# Design review: a minibinder against a small secreted protein from Hypocreales

The starting design was a 66-residue, three-helix minibinder lying against the strands and loops of its target, a small secreted protein from Hypocreales.

Target sequence: MQFSKILFALAATASAAPLAAREPDWIIQGLSRTCDAQDTSCTWNFSINDQQSEPTGCVYEVHAAGGQPASRSNGGPVTCGPYTVTSGWSGQFGEGAGFTTFAVHDYARNEIGYPAFTDSEVAAGNVPDKAFHVEKTN

Starting binder: QEEGEEEFREIFNLLYETRLEIAKKKGLSPKENLKEFKESLEKQDYPPEIKKGIERVYKRVLKELQ

The predicted pose of the binder on its target:
Amino acid sequence: MQFSKILFALAATASAAPLAAREPDWIIQGLSRTCDAQDTSCTWNFSINDQQSEPTGCVYEVHAAGGQPASRSNGGPVTCGPYTVTSGWSGQFGEGAGFTTFAVHDYARNEIGYPAFTDSEVAAGNVPDKAFHVEKTN
Amino acid sequence: QEEGEEEFREIFNLLYETRLEIAKKKGLSPKENLKEFKESLEKQDYPPEIKKGIERVYKRVLKELQ
Repeated sequence: MQFSKILFALAATASAAPLAAREPDWIIQGLSRTCDAQDTSCTWNFSINDQQSEPTGCVYEVHAAGGQPASRSNGGPVTCGPYTVTSGWSGQFGEGAGFTTFAVHDYARNEIGYPAFTDSEVAAGNVPDKAFHVEKTN
Repeated sequence: QEEGEEEFREIFNLLYETRLEIAKKKGLSPKENLKEFKESLEKQDYPPEIKKGIERVYKRVLKELQ
């Protein structure tokens, strides 16, 4: 009996402390974007992890539009499992400070989040998983 | 007057339109929607310059809605 301390009982009771009643973050996992050489089409690829089920894969294309290359164009809406995803690129803060914001919306659960990634993050590759805040839509 | 709202839309593109859909569903006034959306964005882990831009535009739009 090498574990003769009271730790078993304390660990069990302490671990049972009520969790705060808050929405878990969702996580964008494995985000990447691949554009063709002419920047006429880019493909986003990532998974959405709600921390309650298996991650949902999401892949979709963005096309050059309105005189902007694909890497500076909006995308979606696209359906990825329970989620509807849209993306918007903004260069409002100047050249070299571009970024893409996603709306990740689960209509059935009335939940939405807005993860964002800078052009620099995307271009660097191996984008770290990003937890993001989720809120109710009702 | 509408310059602030257009600037906000330009920063957030389709997300702004999605937010209008949510506001309609929840019965929010324009001021209530703007406040809620700003609070939502502040909870995101955005770069500081984006957060500053959001605050500047929020103040302008709020003024235009008075």

Binder helix 1 crossed the strands, placing L15 on target T101, F102, A103 and Y114. Helix 2 and the following loop met target Y114, H133 and E135, while helix 3 reached target F99. All structures and outcomes here were computed predictions, not laboratory measurements. Every change was made in the binder.

## Round 1

I22L altered a helix 1 isoleucine resting on target I112 and T137. The change seemed to hurt predicted binding badly, and the starting design stayed. No reliable pose emerged, though the loss suggested that side-chain shape mattered here, since these residues differ only in branching.

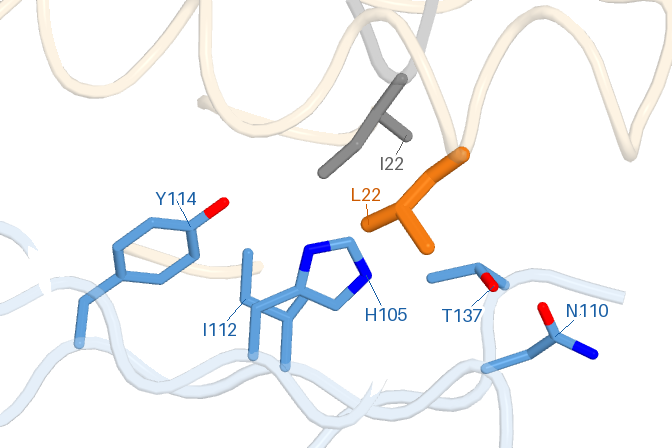
I22L near target H105, I112 and T137, with the old side chain gray, the new one orange and target residues blue. The close-ups each come from a single predicted structure, whose polar contacts are dashed; the description keeps to bonds found in a majority of the models.

## Round 2

L14F, K43G and I50E replaced residues touching target N74, H133 and F99, respectively. Predicted binding fell sharply, and the set was dropped. The binder could not be placed confidently; crowding, a loosened helix or charge beside an aromatic ring could each have contributed.

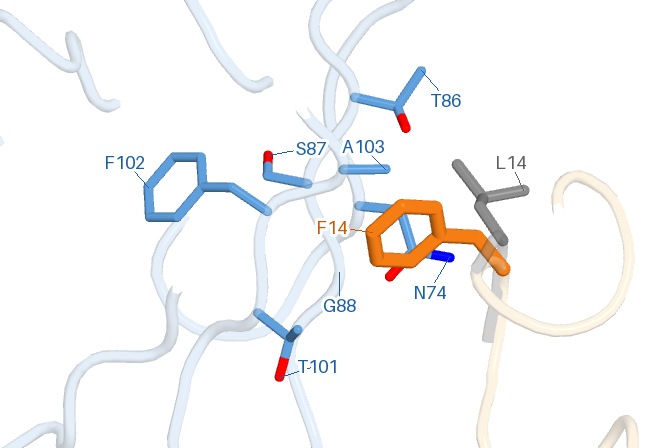
L14F near target N74, T86, S87 and G88.

## Round 3

K25G removed a side chain hydrogen-bonded to target N110, and I50M changed one lying on target F99. The variant was predicted to be a better binder and became the running best. G25 made no lasting contact, while M50 reached both target F93 and F99, perhaps because flexible methionine fits well against aromatic rings. Binder F8 gained a backbone hydrogen bond to target S90, and binder K43 a salt bridge to target E135.

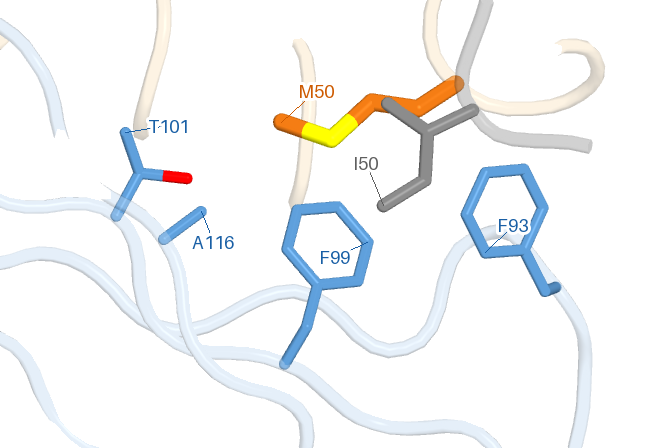
I50M near target F93 and F99.

## Round 4

S40A changed a serine that touched target Y114 and hydrogen-bonded to E135; E49D and M50R changed residues at the target's F93/F99 patch. The modelled interface became weaker, and none was kept. A40 only touched target E135, while D49 and R50 retained their aromatic neighbours. The lost hydrogen bond or arginine's charge on a nonpolar patch may have been responsible.

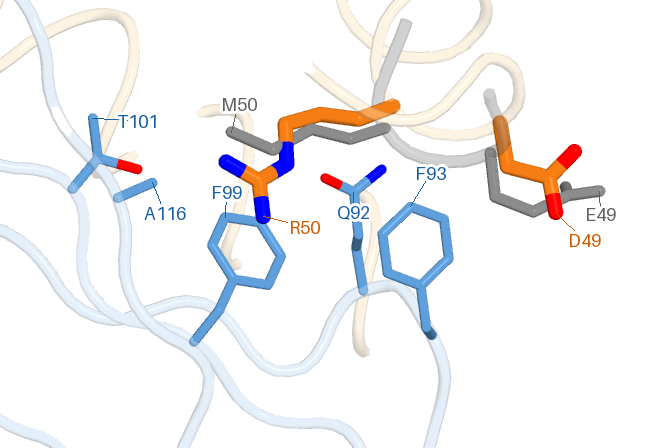
M50R and E49D near target F93 and F99.

## Round 5

E7Q altered a contact with target W89, and I11M one with target G88, W89 and S90. The variant was expected to fall short of the running best and was discarded. Q7 held its contact and M11 additionally reached target F99 and T101, but binder F8 lost its bond to target S90. The extra reach may have disturbed the seating of helix 1.

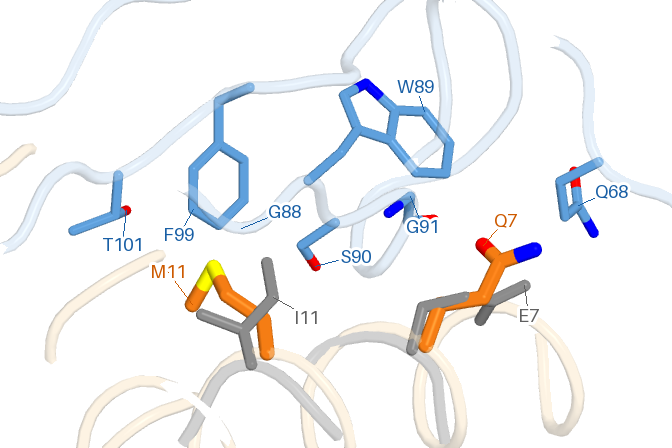
I11M and E7Q near target W89, S90, F99 and T101.

## Round 6

I11N, I22Y and K43Q replaced residues touching target G88 to S90, H105 and T137, and H133 and E135, respectively. Together they appeared very harmful to predicted binding and were dropped. N11 hydrogen-bonded to the target G88 backbone, Y22 added target I112, and Q43 bonded to target H133. These gains apparently could not offset losing a nonpolar side chain, the salt bridge to target E135 and binder F8's backbone bond.

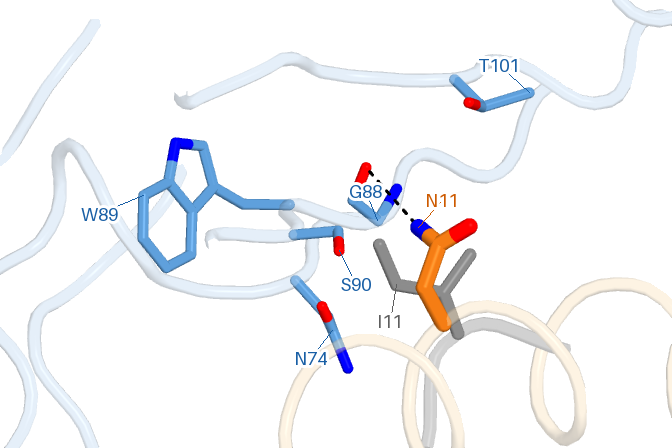
I11N near target G88, W89 and S90.

## Round 7

M50I, alone, restored isoleucine where methionine lay on target F93 and F99. Predicted binding went down, so M50 stayed. I50 touched both rings too, but binder K43 lost its salt bridge and binder I22 traded target H105 for I112. This isolated a preference for methionine, probably through a subtler difference in fit.

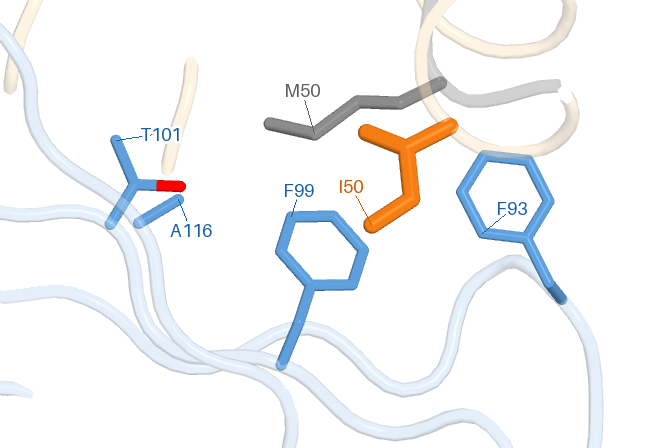
M50I near target F93, F99 and T101.

## Round 8

R19K changed a residue grazing target Y114 and E135, E21D shortened one hydrogen-bonded to target Y107, and R56Y replaced one brushing target Q92. The result was predicted to be a far poorer binder and was set aside. With no dependable pose, the cause stayed uncertain; aspartate may have been too short to reach target Y107.

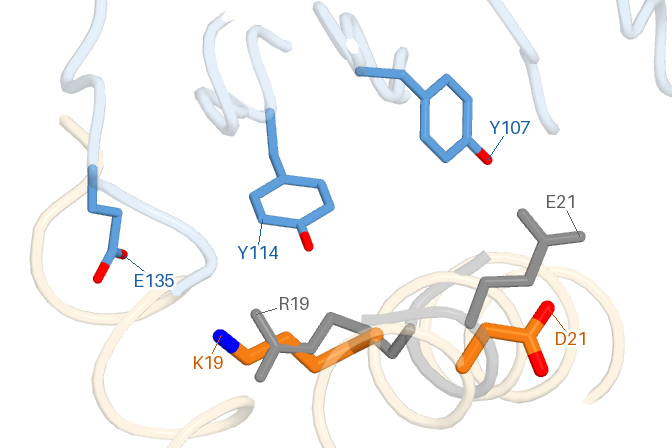
R19K and E21D near target Y107, Y114 and E135.

## Round 9

G4L enlarged a glycine skimming target S90 to Q92, while M50I again altered the contact with target F93 and F99. The modelled interface became much weaker, and neither was kept. L4 found no stable partner, I50 kept both rings, and the binder shifted, taking its F8 off target S90 and Q92. The loss exceeded that of M50I alone, suggesting that leucine added a penalty.

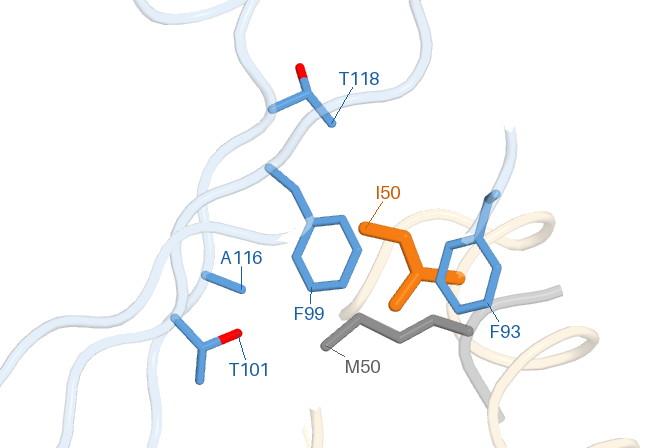
M50I near target F93, F99 and T118.

## Round 10

E3M changed a residue without a regular partner, I11M one on target G88 to S90, and E49D one on target F93. Expected binding fell short of the running best, which stood. M3 stayed free and D49 kept its contact. M11 again reached target F99 and T101 as binder F8's backbone bond vanished, implicating methionine without isolating it.

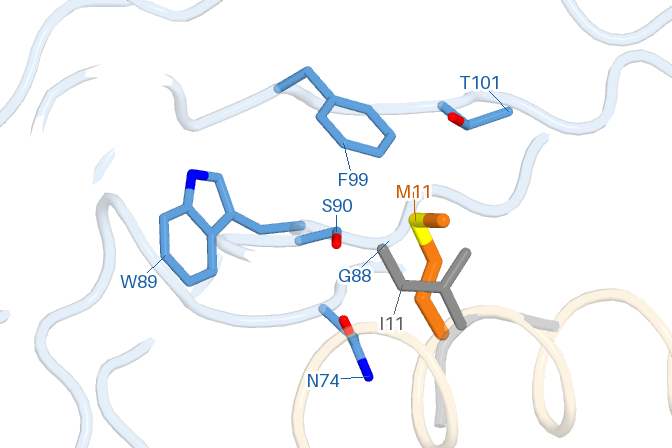
I11M near target G88, S90, F99 and T101.

## Round 11

G4A altered the glycine near target S90 to Q92, Y46F a tyrosine that touched target A116 and hydrogen-bonded to the Y114 backbone, and M50I the methionine on target F93 and F99. The set seemed to hurt predicted binding and was dropped. In a shifted pose, A4 had no lasting contact, I50 kept its partners, and F46 touched target F99 and A116 without the hydrogen bond. M50I alone might have explained the decline.

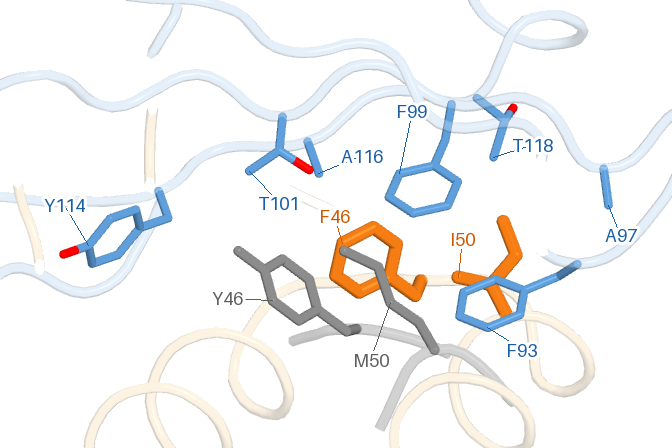
M50I and Y46F near target F93, F99, Y114 and A116.

## Round 12

R19G removed light contacts with target Y114 and E135, and K43F replaced the lysine touching target H133 and salt-bridged to E135. Predicted binding dropped steeply, and both were discarded. No trustworthy pose remained. Removing two positive charges near target E135, or loosening helix 1 with glycine, was a plausible cause.

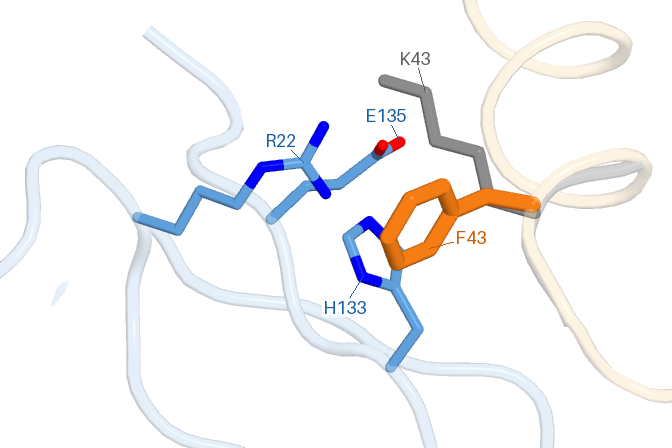
K43F laid onto the earlier design's pose, near target R22, H133 and E135.

## Round 13

E5Y replaced a glutamate that only brushed target Q92. The variant was predicted to be a much poorer binder and was not kept. Y5 made no persistent contact, while binder F8 lost its hold on target S90 and F99. The local contacts did not explain so large an effect.

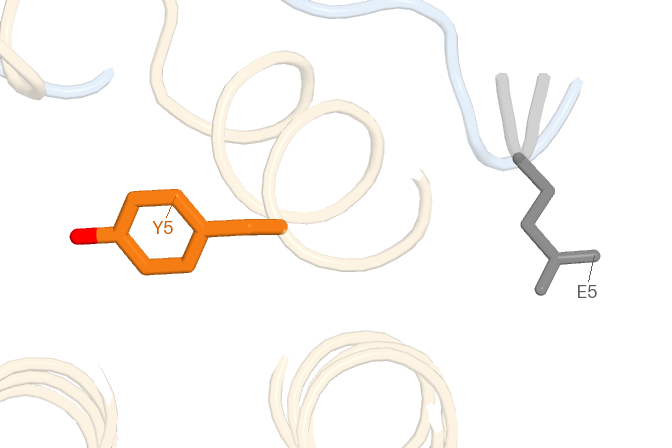
E5Y with the old binder laid onto the new pose and no target residue close enough to draw.

## Round 14

E21A removed a side chain hydrogen-bonded to target Y107, I22V trimmed one on target H105 and T137, and E49K reversed a charge beside target F93. The modelled interface weakened, leaving the running best unchanged. A21 lost contact and V22 kept only target T137, which probably outweighed K49's new backbone hydrogen bond to target Q92.

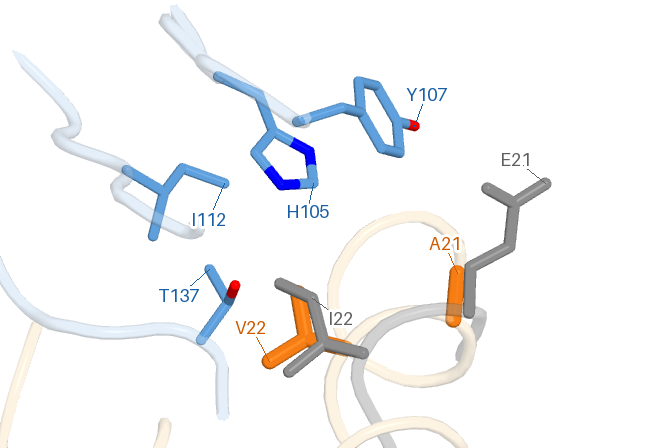
I22V and E21A near target H105, Y107 and T137.

## Round 15

L14V changed a residue on target N74 and T86, E49P one on target F93, and G53A one grazing target Q92. The variant was expected to surpass the running best and replaced it. The pose shifted: V14 added target S87 and G88, A53 met target F93, and P49 only skimmed that ring. Binder E10 took over from F8 in bonding to target S90. Valine may have let helix 1 sit closer, and proline and alanine may have steadied helix 3, but their contributions were not separated.

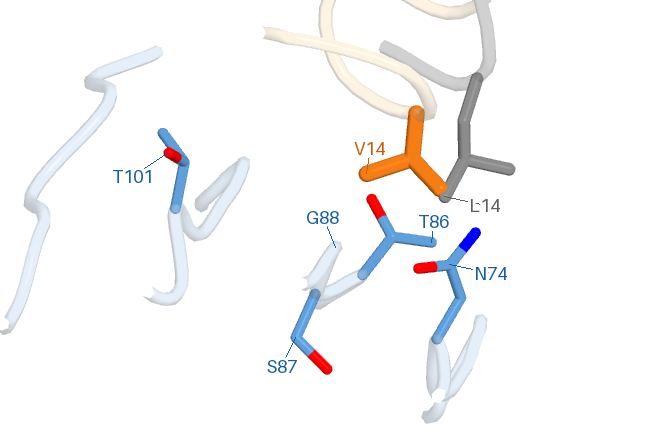
L14V near target N74, T86, S87 and G88.

## Round 16

E55K reversed a helix 3 charge that had no regular target partner. It seemed to help predicted binding and was carried forward. K55 had no regular partner either, so the contacts did not explain the gain; a longer-range charge effect was possible.

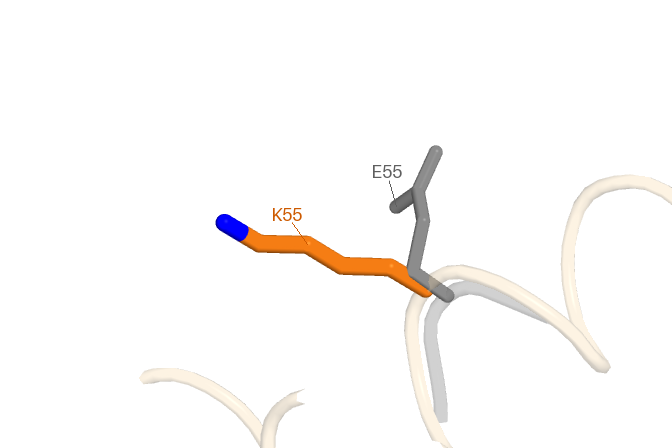
E55K, with no target residue close enough to draw.

## Round 17

L15P replaced the leucine seated on target T101, F102, A103 and Y114. Predicted binding went down sharply, and L15 stayed. P15 retained only target T101 and Y114. Proline lacks a backbone amide hydrogen, so it probably distorted the helix as well as covering less of the strands.

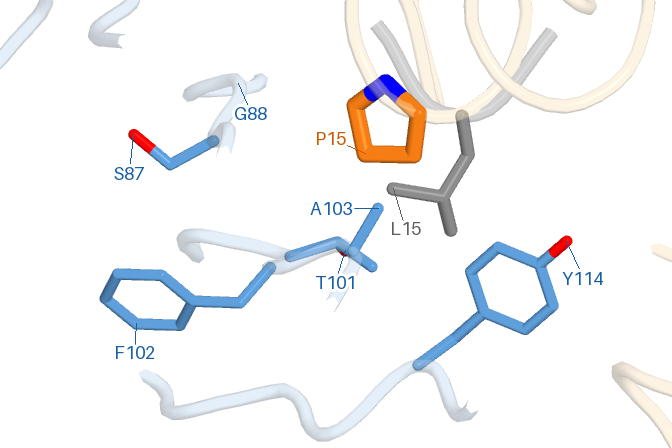
L15P near target T101, F102, A103 and Y114.

## The resulting design and what the target wants

The overall best came from round 16 and carried L14V, K25G, E49P, I50M, G53A and E55K. It was predicted to bind far better than the start, with a confidently modelled interface.

Final binder: QEEGEEEFREIFNVLYETRLEIAKGKGLSPKENLKEFKESLEKQDYPPPMKKAIKRVYKRVLKELQ

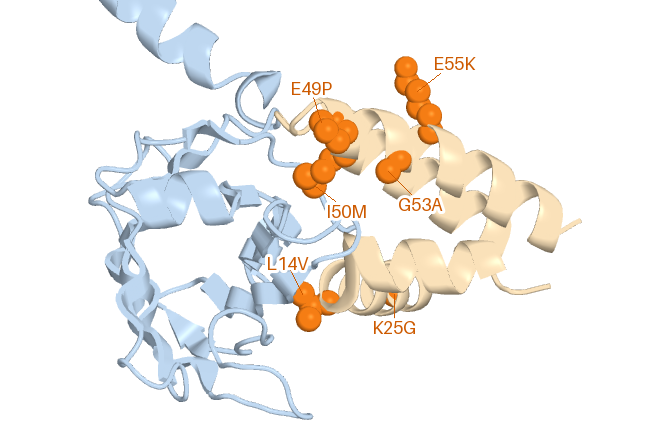
The final complex, with the target pale blue, the binder pale orange and side chains differing from the start as orange spheres.

The predictions favored a nonpolar helix 1 face across the target's strands, with leucine at binder position 15 and isoleucine at 22. They also favored flexible methionine at 50 against target F93 and F99. Binder I11 and the compact V14 and A53 had support only from combined changes.

Around this core, the favored design kept polar links: binder R19 and S40 to target E135, binder E21 to target Y107, and binder N13, Q44 and Y46 to the backbones of target W89, H133 and Y114. Lysine was preferred to glutamate at binder position 55, outside the interface.

The predictions argued most directly against binder proline at 15, leucine at 22, tyrosine at 5 and isoleucine at 50. Less directly, they discouraged bulk at 4 or 14, charge at 50, and removing the positive side chains near target E135.